Walking a nanobody across the surface of a bacterial leucyltransferase

The surface covered here is a shallow, mixed patch: a greasy, partly aromatic floor of strands, loops rich in polar and charged groups, and one edge of a helix. It belongs to aspartate/glutamate leucyltransferase from bacteria, an enzyme that attaches leucine to proteins beginning with aspartate or glutamate, marking them for degradation. The binder is a nanobody, a single antibody domain that reaches its target mainly through three loops, CDR1 to CDR3. Everything said here about structure and binding was computed, and nothing was measured.

Target sequence: MDPGHIVKQRFLLTPEHPCSYLARDARTLFLDPREDHSPDTYAALSGVGFRRSGDHLYRPHCDDCRACVATRVPVRQFRMTRRFRRVLARNDDLAMRIEPARYGDEAYALYERYIIERHGEGDMYPPSPDQFRAFLLAEWSDTRFVNAYLGERLVAVAVTDVLASGLSAIYTFFDPSLAERSLGVLSILRQIAVCQHAGLPYLYLGYWIEEADKMRYKTDYRPIELFGKQGWMQHA
Starting nanobody: EVQLVESGGGVVQPGGSLRLSCVASRITIRGHFMAWYRQTPGNQRDWLATIPPGGGAIYADSVKGRFTVSRDNAKNTVYLQMNSLRPEDTALYYCRDSKFGYWGQGTLVTVSS

Here is the predicted structure of the unmutated complex.
Amino acid sequence: MDPGHIVKQRFLLTPEHPCSYLARDARTLFLDPREDHSPDTYAALSGVGFRRSGDHLYRPHCDDCRACVATRVPVRQFRMTRRFRRVLARNDDLAMRIEPARYGDEAYALYERYIIERHGEGDMYPPSPDQFRAFLLAEWSDTRFVNAYLGERLVAVAVTDVLASGLSAIYTFFDPSLAERSLGVLSILRQIAVCQHAGLPYLYLGYWIEEADKMRYKTDYRPIELFGKQGWMQHA
Amino acid sequence: EVQLVESGGGVVQPGGSLRLSCVASRITIRGHFMAWYRQTPGNQRDWLATIPPGGGAIYADSVKGRFTVSRDNAKNTVYLQMNSLRPEDTALYYCRDSKFGYWGQGTLVTVSS
């Protein structure tokens, strides 16, 4: 990680605008989209709370609000609970493989099925091959698929970016007919295990907003760290 | 099929103004970063502006202060207000859904006397 590289980059800050999540004003800080995006820049910016959205790197930069914060699990201190052990045991018939991220017919078919069958009011609908490539396969990131197989059948894909400091969970999709297996939880647990095996210290889980129900699950993985103005701080 | 359809292009004299619209269909843009680009023949598309879901755009230096991006999520539409137009602003203007990478077909703006 090279902080000096980040300092040479241009950043653009929005004026105040309505927040998408809460009844208050927000600002967004961007890496200037004209800057050359690189894996080193992405890794360094991820360590200070930036996320990718397609071909943009951004983070919240609100004047007075700290509700929307980046999260990570320090995987060496991760506490395996009885609930998580049951999820692992329920899925011990699944083979795990870590594969390069690429467009392929089986992975896309699973992605499509996941979005169509689970999509009611979500913003991922409708799926397409172009969406798959643009959303999941950024050319300036080292993206991997953590795949789960039932026999030879692909049943879950966790899309994760490899950083110098860990993995960043981007998106997970799985066979909707197997929802009782908790494949979303399984996918996070397997990414934690990959970090532990590789000697990587963190799994990044994206932004957390305490007031938003859909993000509540991230604090189930303990301990968890939140990125505030003093840097990364453990959340009880 | 997802579509982004730009409109409002045309011929205008230097110093003039135009307002472009980009209407999205079969995709909801409410939660997406949306962008405007332009392209002259033989060149790559140039980024002009990006607007987050809640508003508040960022701009390339070449258009800052002259162009304004806004959005109306209820109409599934993004706008580009272009003021103080110059001959070098002549280009094909594209709307982009930055989350999923969709492009519109473009609308032509010509600035000439």

Both chains are numbered sequentially from their first residue. In the starting model, the binder's F33 (CDR1) lay on the target's F30 and Y58, while I58 (CDR2) and W47 (framework) covered the target's L12 and P33. CDR3 ran towards the target's helix, where F100 sat against M124, Q131 and F135. Three charge pairs framed the site: binder D61 with target R10, R96 with D55, and K99 with D123. Each trial below altered the current lead, the best design up to that point.

Trial 1. The changes were S98R + Y102N, both in CDR3. S98 sat lightly near the target's S53, G54, D55 and H56, while Y102 hydrogen-bonded to S128 and packed against Q131. The double mutant was a far poorer predicted binder, and the start remained the current lead. The model gave no reliable placement, so there are no new contacts to read. One possible reason is size: arginine is much bulkier than the serine it replaced.

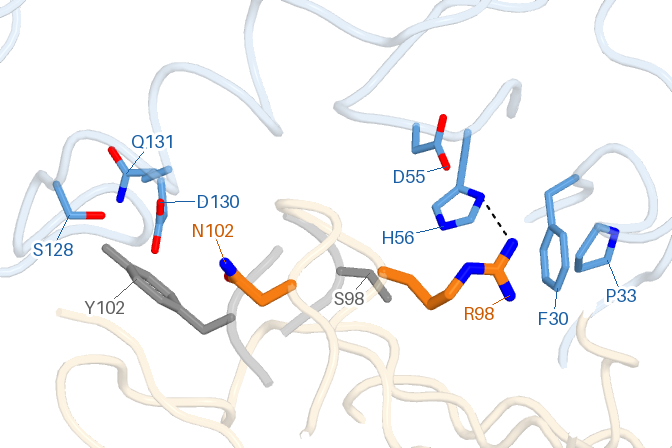
Close-up of S98R + Y102N, with the old side chains gray, the new ones orange and the target's residues, including D55, H56, S128 and Q131, blue. Only one of the repeated predictions is pictured each time, with dashes for its possible hydrogen bonds; the text follows the consensus of the predictions, so the two can differ.

Trial 2. The changes were H32Y + G101L. In CDR1, H32 only grazed the target's D123; in CDR3, G101 lightly met A134. By the score the result was about level with the current lead, which was kept. Y32 hydrogen-bonded to the backbone of D123 and packed on it, and L101 covered target G54, D55 and A134. Against that, I58 lost P33 and K99 lost its salt bridge with D123. Gains and losses may have offset each other.

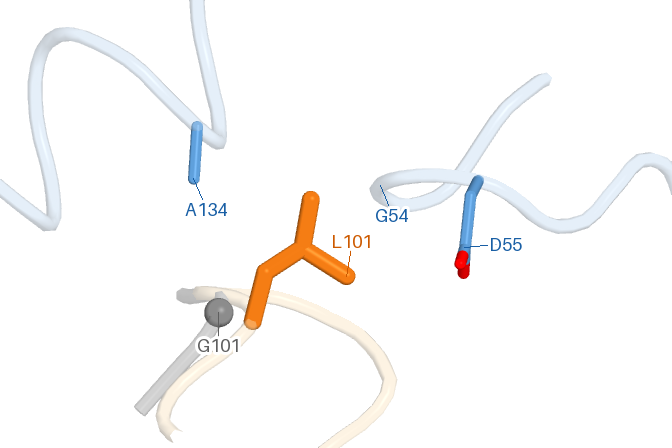
Close-up of G101L beside the target's G54, D55 and A134.

Trial 3. The changes were T50I + F100H. T50, in CDR2, packed on the target's F30 and H56 and hydrogen-bonded to H56. F100, in CDR3, filled the space among M124, Q131 and F135. The pair was inferior by the score, and by a wide margin, so neither change was carried forward. No trustworthy pose emerged to show what the new residues did. Histidine is smaller and more polar than phenylalanine, which may suit this greasy spot less well, and isoleucine cannot make threonine's side-chain hydrogen bond.

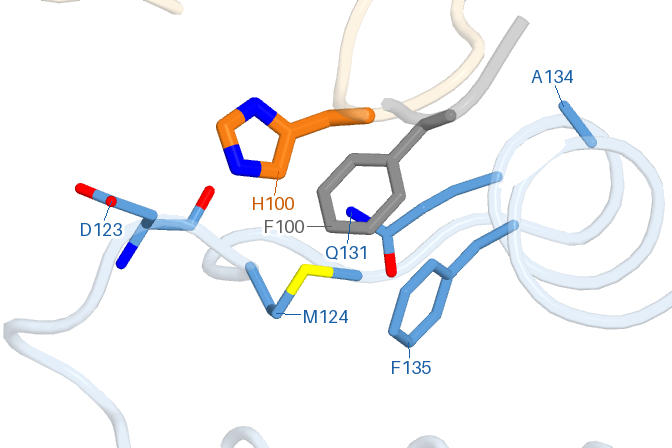
Close-up of F100H near the target's M124, Q131, A134 and F135.

Trial 4. The changes were P52K + G54N, both in CDR2. P52 packed on the target's T14 and F30; G54, with no side chain, merely skirted H17, P18 and S20. This was a better predicted binder and became the current lead. K52 packed on H17, T28 and F30 and hydrogen-bonded to T28. N54 hydrogen-bonded to S20 and to the backbone of P18. The likely reason is that longer, polar side chains found partners in this loop region, though the trial cannot divide the credit between them.

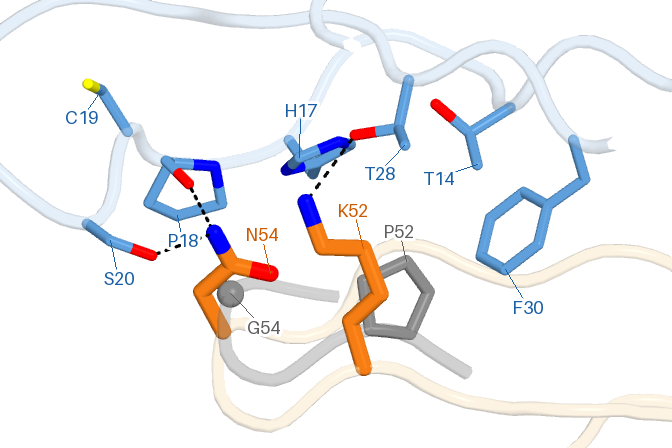
Close-up of P52K + G54N over the target's H17, P18, S20, T28 and F30.

Trial 5. The changes were F33V + Y102N. F33 now packed on the target's F30, S53, H56 and Y58, and Y102 hydrogen-bonded to S128. The new design was a far poorer predicted binder, and the current lead stood. Its position on the target was too uncertain to interpret. Valine is smaller than phenylalanine and has no aromatic ring, so it probably covered less of the aromatic floor; the loss of Y102 may have contributed too.

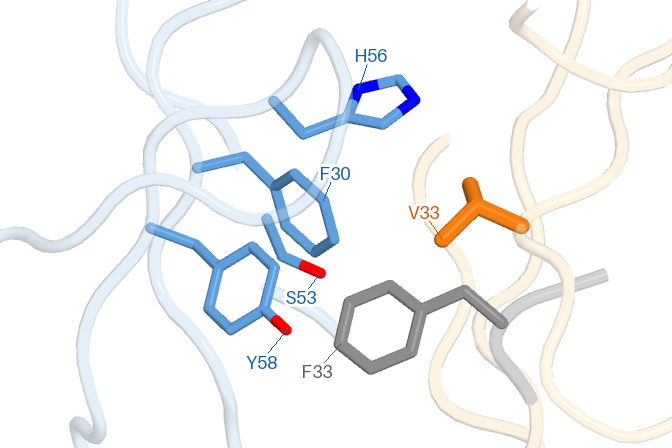
Close-up of F33V facing the target's F30, S53, H56 and Y58.

Trial 6. The changes were N54I + G56Q, both in CDR2. N54 held S20 and the backbone of P18 through hydrogen bonds, while G56 passed close to the target's T14 and H17. By the score the outcome was much inferior, and the current lead was unchanged. Again the modelled pose was too unsure for contacts to be assigned. Isoleucine's side chain cannot form hydrogen bonds, which plausibly hurt in this polar corner, but the added bulk at position 56 is not ruled out.

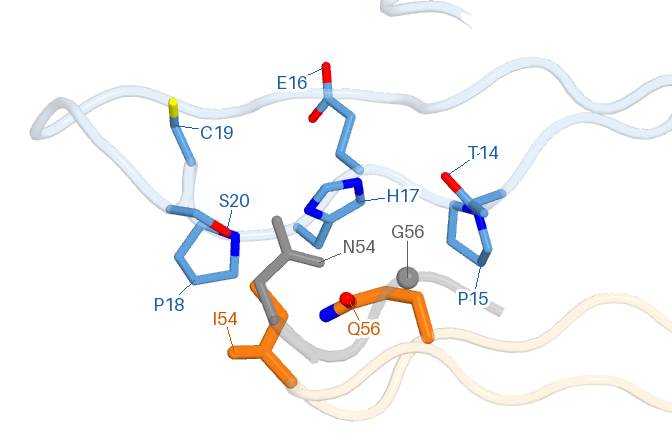
Close-up of N54I + G56Q around the target's T14, H17, P18 and S20.

Trial 7. The changes were K52M + Y59R. K52 packed on the target's H17, T28 and F30 and hydrogen-bonded to T28; Y59, at the end of CDR2, just brushed L12. The result was superior by the score, and both changes entered the current lead. M52 kept all three packing contacts but gave up the hydrogen bond, and R59 still only brushed L12. An uncharged, greasy side chain may suit the packing at position 52 better than lysine, though Y59R could have helped in a way the contacts do not show.

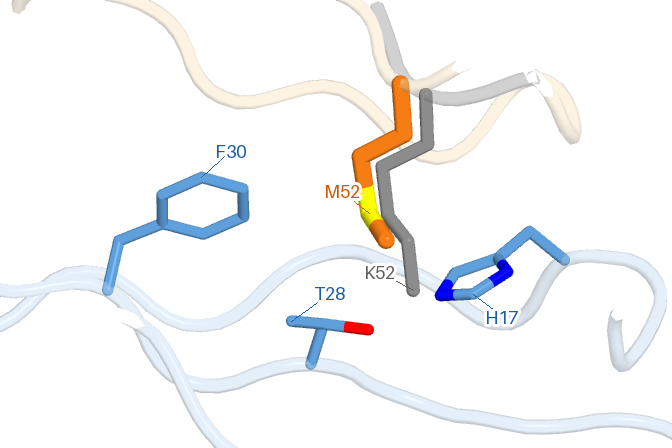
Close-up of K52M above the target's H17, T28 and F30.

Trial 8. The changes were T28S + I58M. T28, in CDR1, lay loosely by the target's D123 and Y125, whereas I58 was buried against L12, T14, F30 and P33. The pair made a far poorer predicted binder and was dropped. M58 kept L12, F30 and P33 but lost T14, S28 had no lasting contact, and K99 came away from F135. Y102 even regained its hydrogen bond to S128. These modest shifts do not really explain so large a drop.

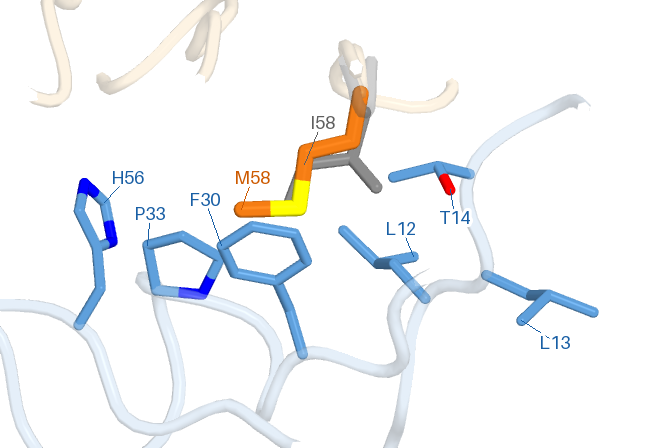
Close-up of I58M against the target's L12, T14, F30 and P33.

Trial 9. The changes were F100I + Y102T, both in CDR3. F100 packed on the target's Q131, A134 and F135, and Y102 on D130. This version was inferior by the score, and the current lead held. I100 kept Q131, adding a backbone-to-backbone hydrogen bond there, but lost A134 and F135. T102 touched nothing steadily, and T50 lost its hydrogen bond to H56. The likeliest reason is that two aromatic rings had given way to smaller side chains along the helix.

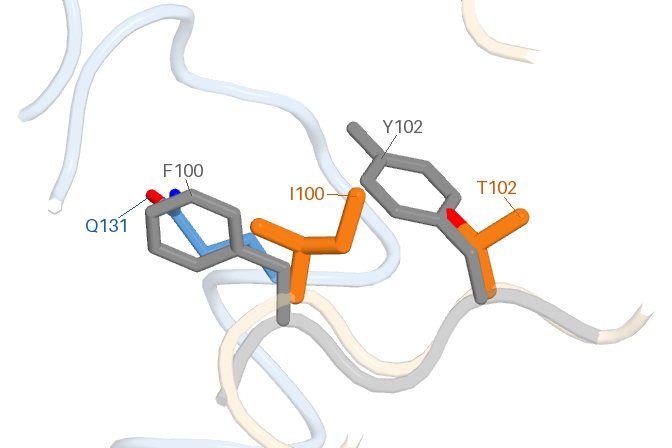
Close-up of F100I + Y102T near the target's Q131, with the old binder laid onto the new pose.

Trial 10. The changes were T28S + Y102F. T28 sat loosely near the target's D123 and Y125, and Y102 packed on D130. Here the model gave a better predicted binder, and both changes joined the current lead. F102 spread over D130, Q131 and A134, while S28 made only light contact with Y125 and P126. K99 exchanged packing on F135 for packing on M124. The wider contact of the less polar ring is a reasonable explanation, but T28S came with it and cannot be discounted.

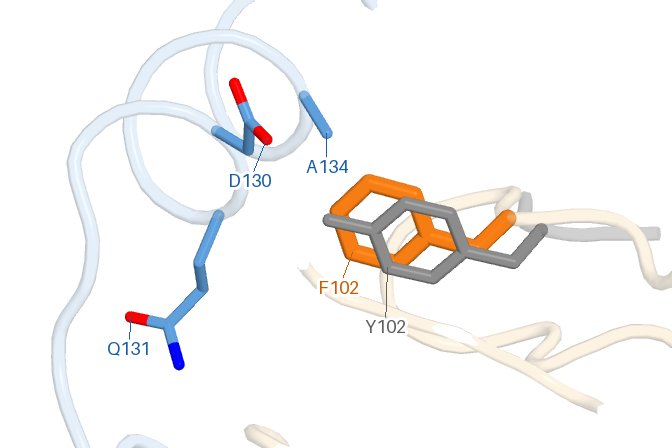
Close-up of Y102F beside the target's D130, Q131 and A134.

Trial 11. The changes were F33M + N54D. F33 packed on the target's F30, S53, H56 and Y58; N54 hydrogen-bonded to H17, S20 and the backbone of P18. The double change was far inferior by the score and was not kept. M33 held only F30 and Y58. D54 kept its bonds to H17 and S20 but lost the one to P18's backbone, and several CDR3 contacts went as well. Losing the aromatic ring at 33 may have mattered, as may the new negative charge at 54.

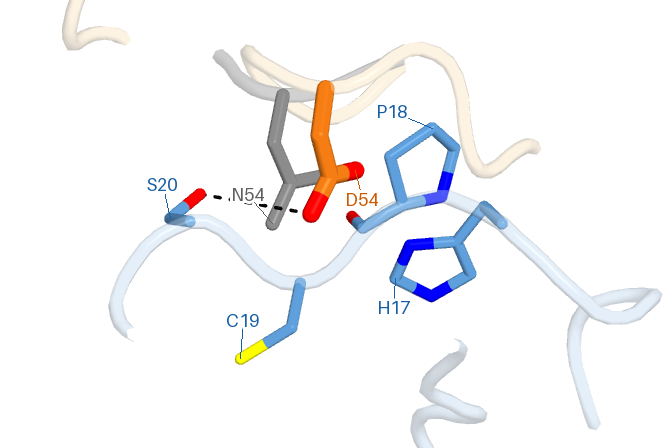
Close-up of N54D by the target's H17, P18 and S20.

Trial 12. The changes were I58A + S98N. I58 packed on the target's L12, T14, F30 and P33, and S98 made a backbone-to-backbone hydrogen bond with D55. The outcome was a far poorer predicted binder, leaving the current lead in place. A58 reached only L12 and F30. N98, by contrast, formed more hydrogen bonds than S98 had, involving S53, G54, D55 and H56. Alanine's small size probably left the greasy pocket underfilled, and the extra polar contacts did not make up for it.

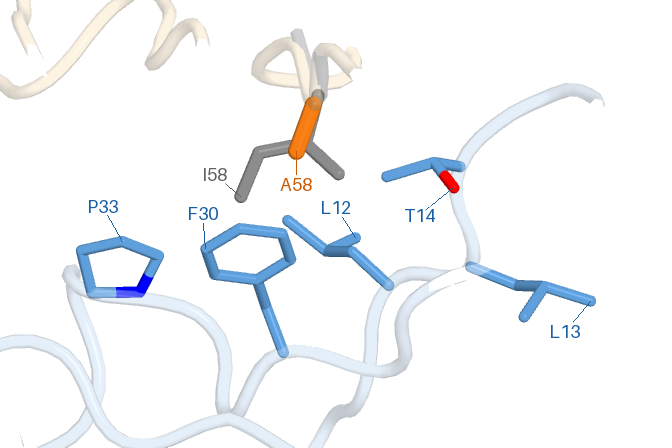
Close-up of I58A among the target's L12, T14, F30 and P33.

Trial 13. The changes were N54G + F102Y. N54 supplied hydrogen bonds to H17, S20 and P18's backbone, and F102 packed on D130, Q131 and A134. Together they gave a poorer predicted binder, so the current lead stayed. G54 was left just grazing P18. Y102 hydrogen-bonded to S128 but packed only on D130. Glycine has no side chain with which to replace the lost hydrogen bonds, a likely part of the cause, though the share due to F102Y is unknown.

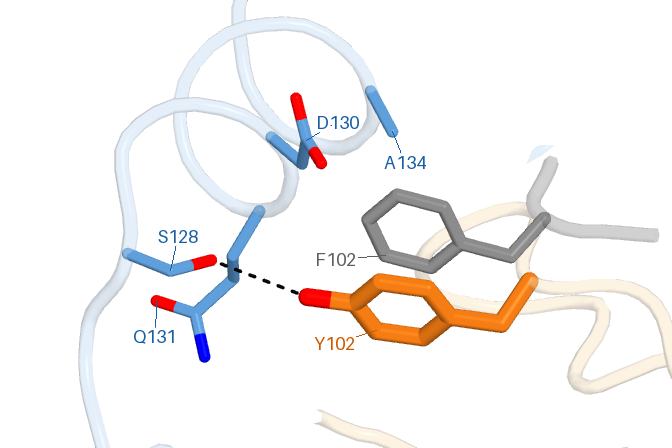
Close-up of F102Y near the target's S128, D130, Q131 and A134.

Trial 14. The changes were S28K + F33L, both in CDR1. S28 lay lightly by the target's Y125 and P126, and F33 packed on F30, S53, H56 and Y58. The new version was inferior by the score and went no further. L33 kept F30, H56 and Y58 but not S53, and K28 stayed at the fringe near G120 and Y125. Some CDR3 contacts vanished too. Leucine is greasy but not aromatic, which may be why it served less well on this floor.

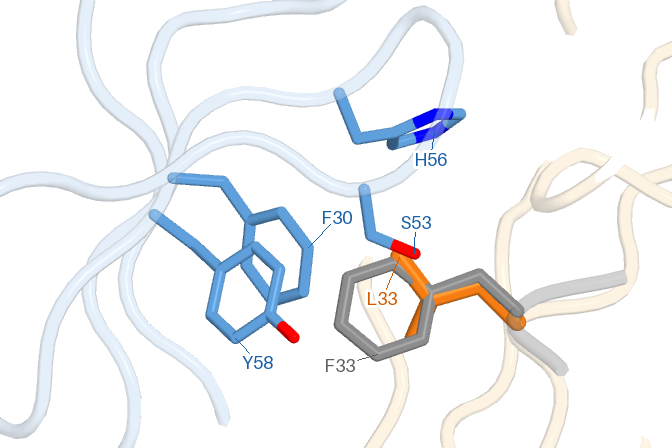
Close-up of F33L over the target's F30, S53, H56 and Y58.

Trial 15. The changes were F33W + F100L. F33 packed on the target's F30, S53, H56 and Y58, and F100 on M124, Q131, A134 and F135. The pair was a far poorer predicted binder, and the current lead survived. W33 retained all but S53, while L100 retained only Q131. H32, T50 and M52 each lost a contact as well. Leucine's lack of a ring probably cost packing at 100, and tryptophan may have been too large at 33.

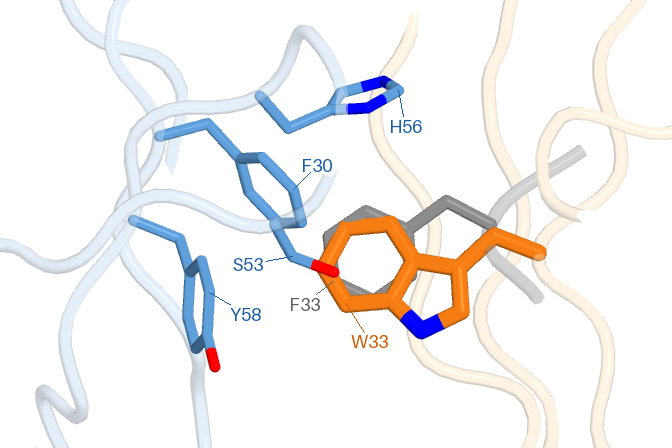
Close-up of F33W at the target's F30, S53, H56 and Y58.

Trial 16. The changes were N54D + F102I. N54 hydrogen-bonded to the target's H17, S20 and P18's backbone, and F102 packed on D130, Q131 and A134. By the score this was far inferior, and neither change was adopted. D54 kept only the bond to H17, and I102 hardly met D130. F100 gained contacts with P126 and Q131, but they did not rescue the design. The likely reason is a poorer polar match at 54 combined with the loss of an aromatic ring at 102.

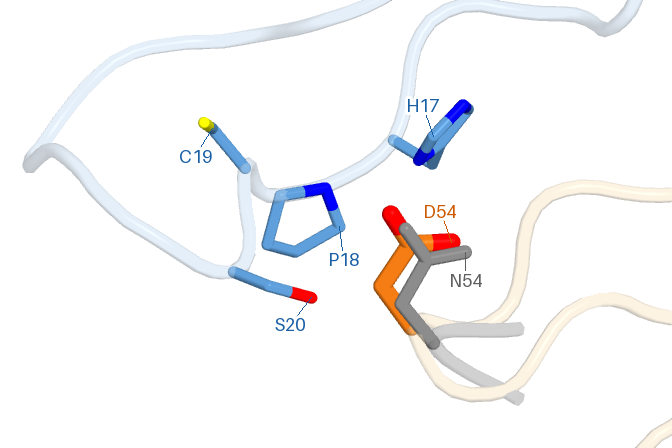
Close-up of N54D next to the target's H17, P18 and S20.

Trial 17. The changes were S28Y + F102P. S28 barely met the target's Y125 and P126, while F102 packed on D130, Q131 and A134. The result was a poorer predicted binder, and the current lead was retained. The whole binder shifted: Y28 packed on P126 and R30 gained D123 and Y125, but P102 touched nothing steadily and T50 lost its bond to H56. Proline, small and without an aromatic ring, could not replace phenylalanine's packing.

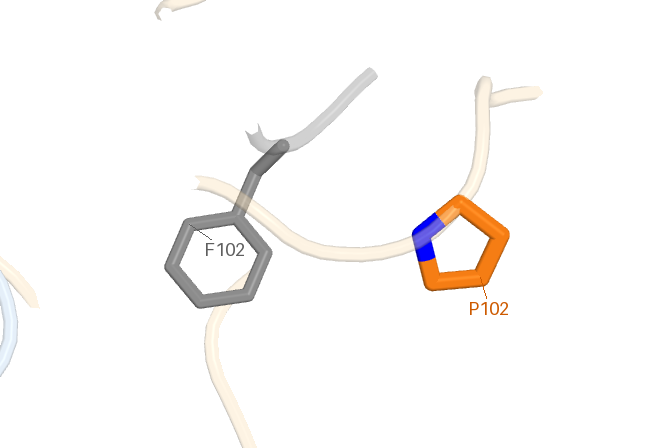
Close-up of F102P, with the old binder laid onto the new pose and no target residue near enough to be drawn.

The best design overall was therefore the one from trial 10, a far better predicted binder than the start. It carries T28S, P52M, G54N, Y59R and Y102F.

Final nanobody: EVQLVESGGGVVQPGGSLRLSCVASRISIRGHFMAWYRQTPGNQRDWLATIMPNGGAIRADSVKGRFTVSRDNAKNTVYLQMNSLRPEDTALYYCRDSKFGFWGQGTLVTVSS

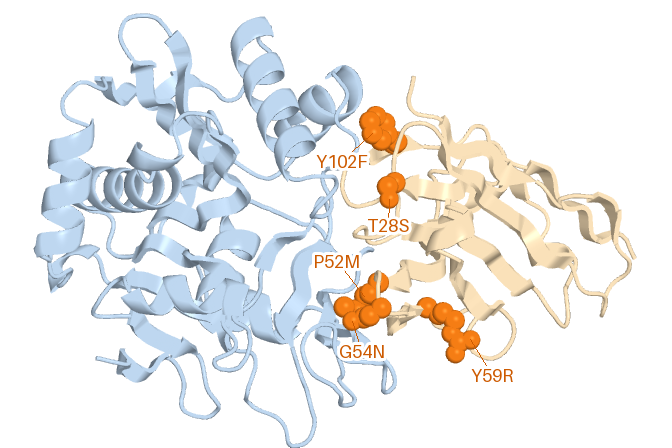
The whole final complex, with the target pale blue, the binder pale orange and the side chains that differ from the start shown as orange spheres.

What does this target want from a binder? The predictions favor an aromatic side chain of phenylalanine's size at position 33, over the target's F30, H56 and Y58: valine, methionine, leucine and tryptophan all did worse, though always alongside another change. They likewise favor phenylalanine at 100, against the helix and M124, where histidine, isoleucine and leucine appeared only in poorer designs. At 102 an aromatic ring is favored, with phenylalanine in the best design; asparagine, threonine, isoleucine and proline are best avoided.

In CDR2, the predictions favor isoleucine at 58, filling the pocket around L12 and P33, and a long, uncharged side chain such as methionine at 52. Position 54 wants a neutral, polar side chain: asparagine bonded to H17, S20 and P18's backbone, while isoleucine, aspartate and glycine all came in weaker designs. Threonine at 50 and serine at 98 are sensible to keep, on thinner evidence.

The charge pairs with R10, D55 and D123 look worth keeping, but no trial changed the binder residues that form them, and trial 2 lost the D123 pair without a clear penalty. The binder's E1 sits near the target's D130, a like-charge pairing that was never tested. Since every trial changed two residues at once, each of these lessons is a lead for single-change tests, not a settled rule.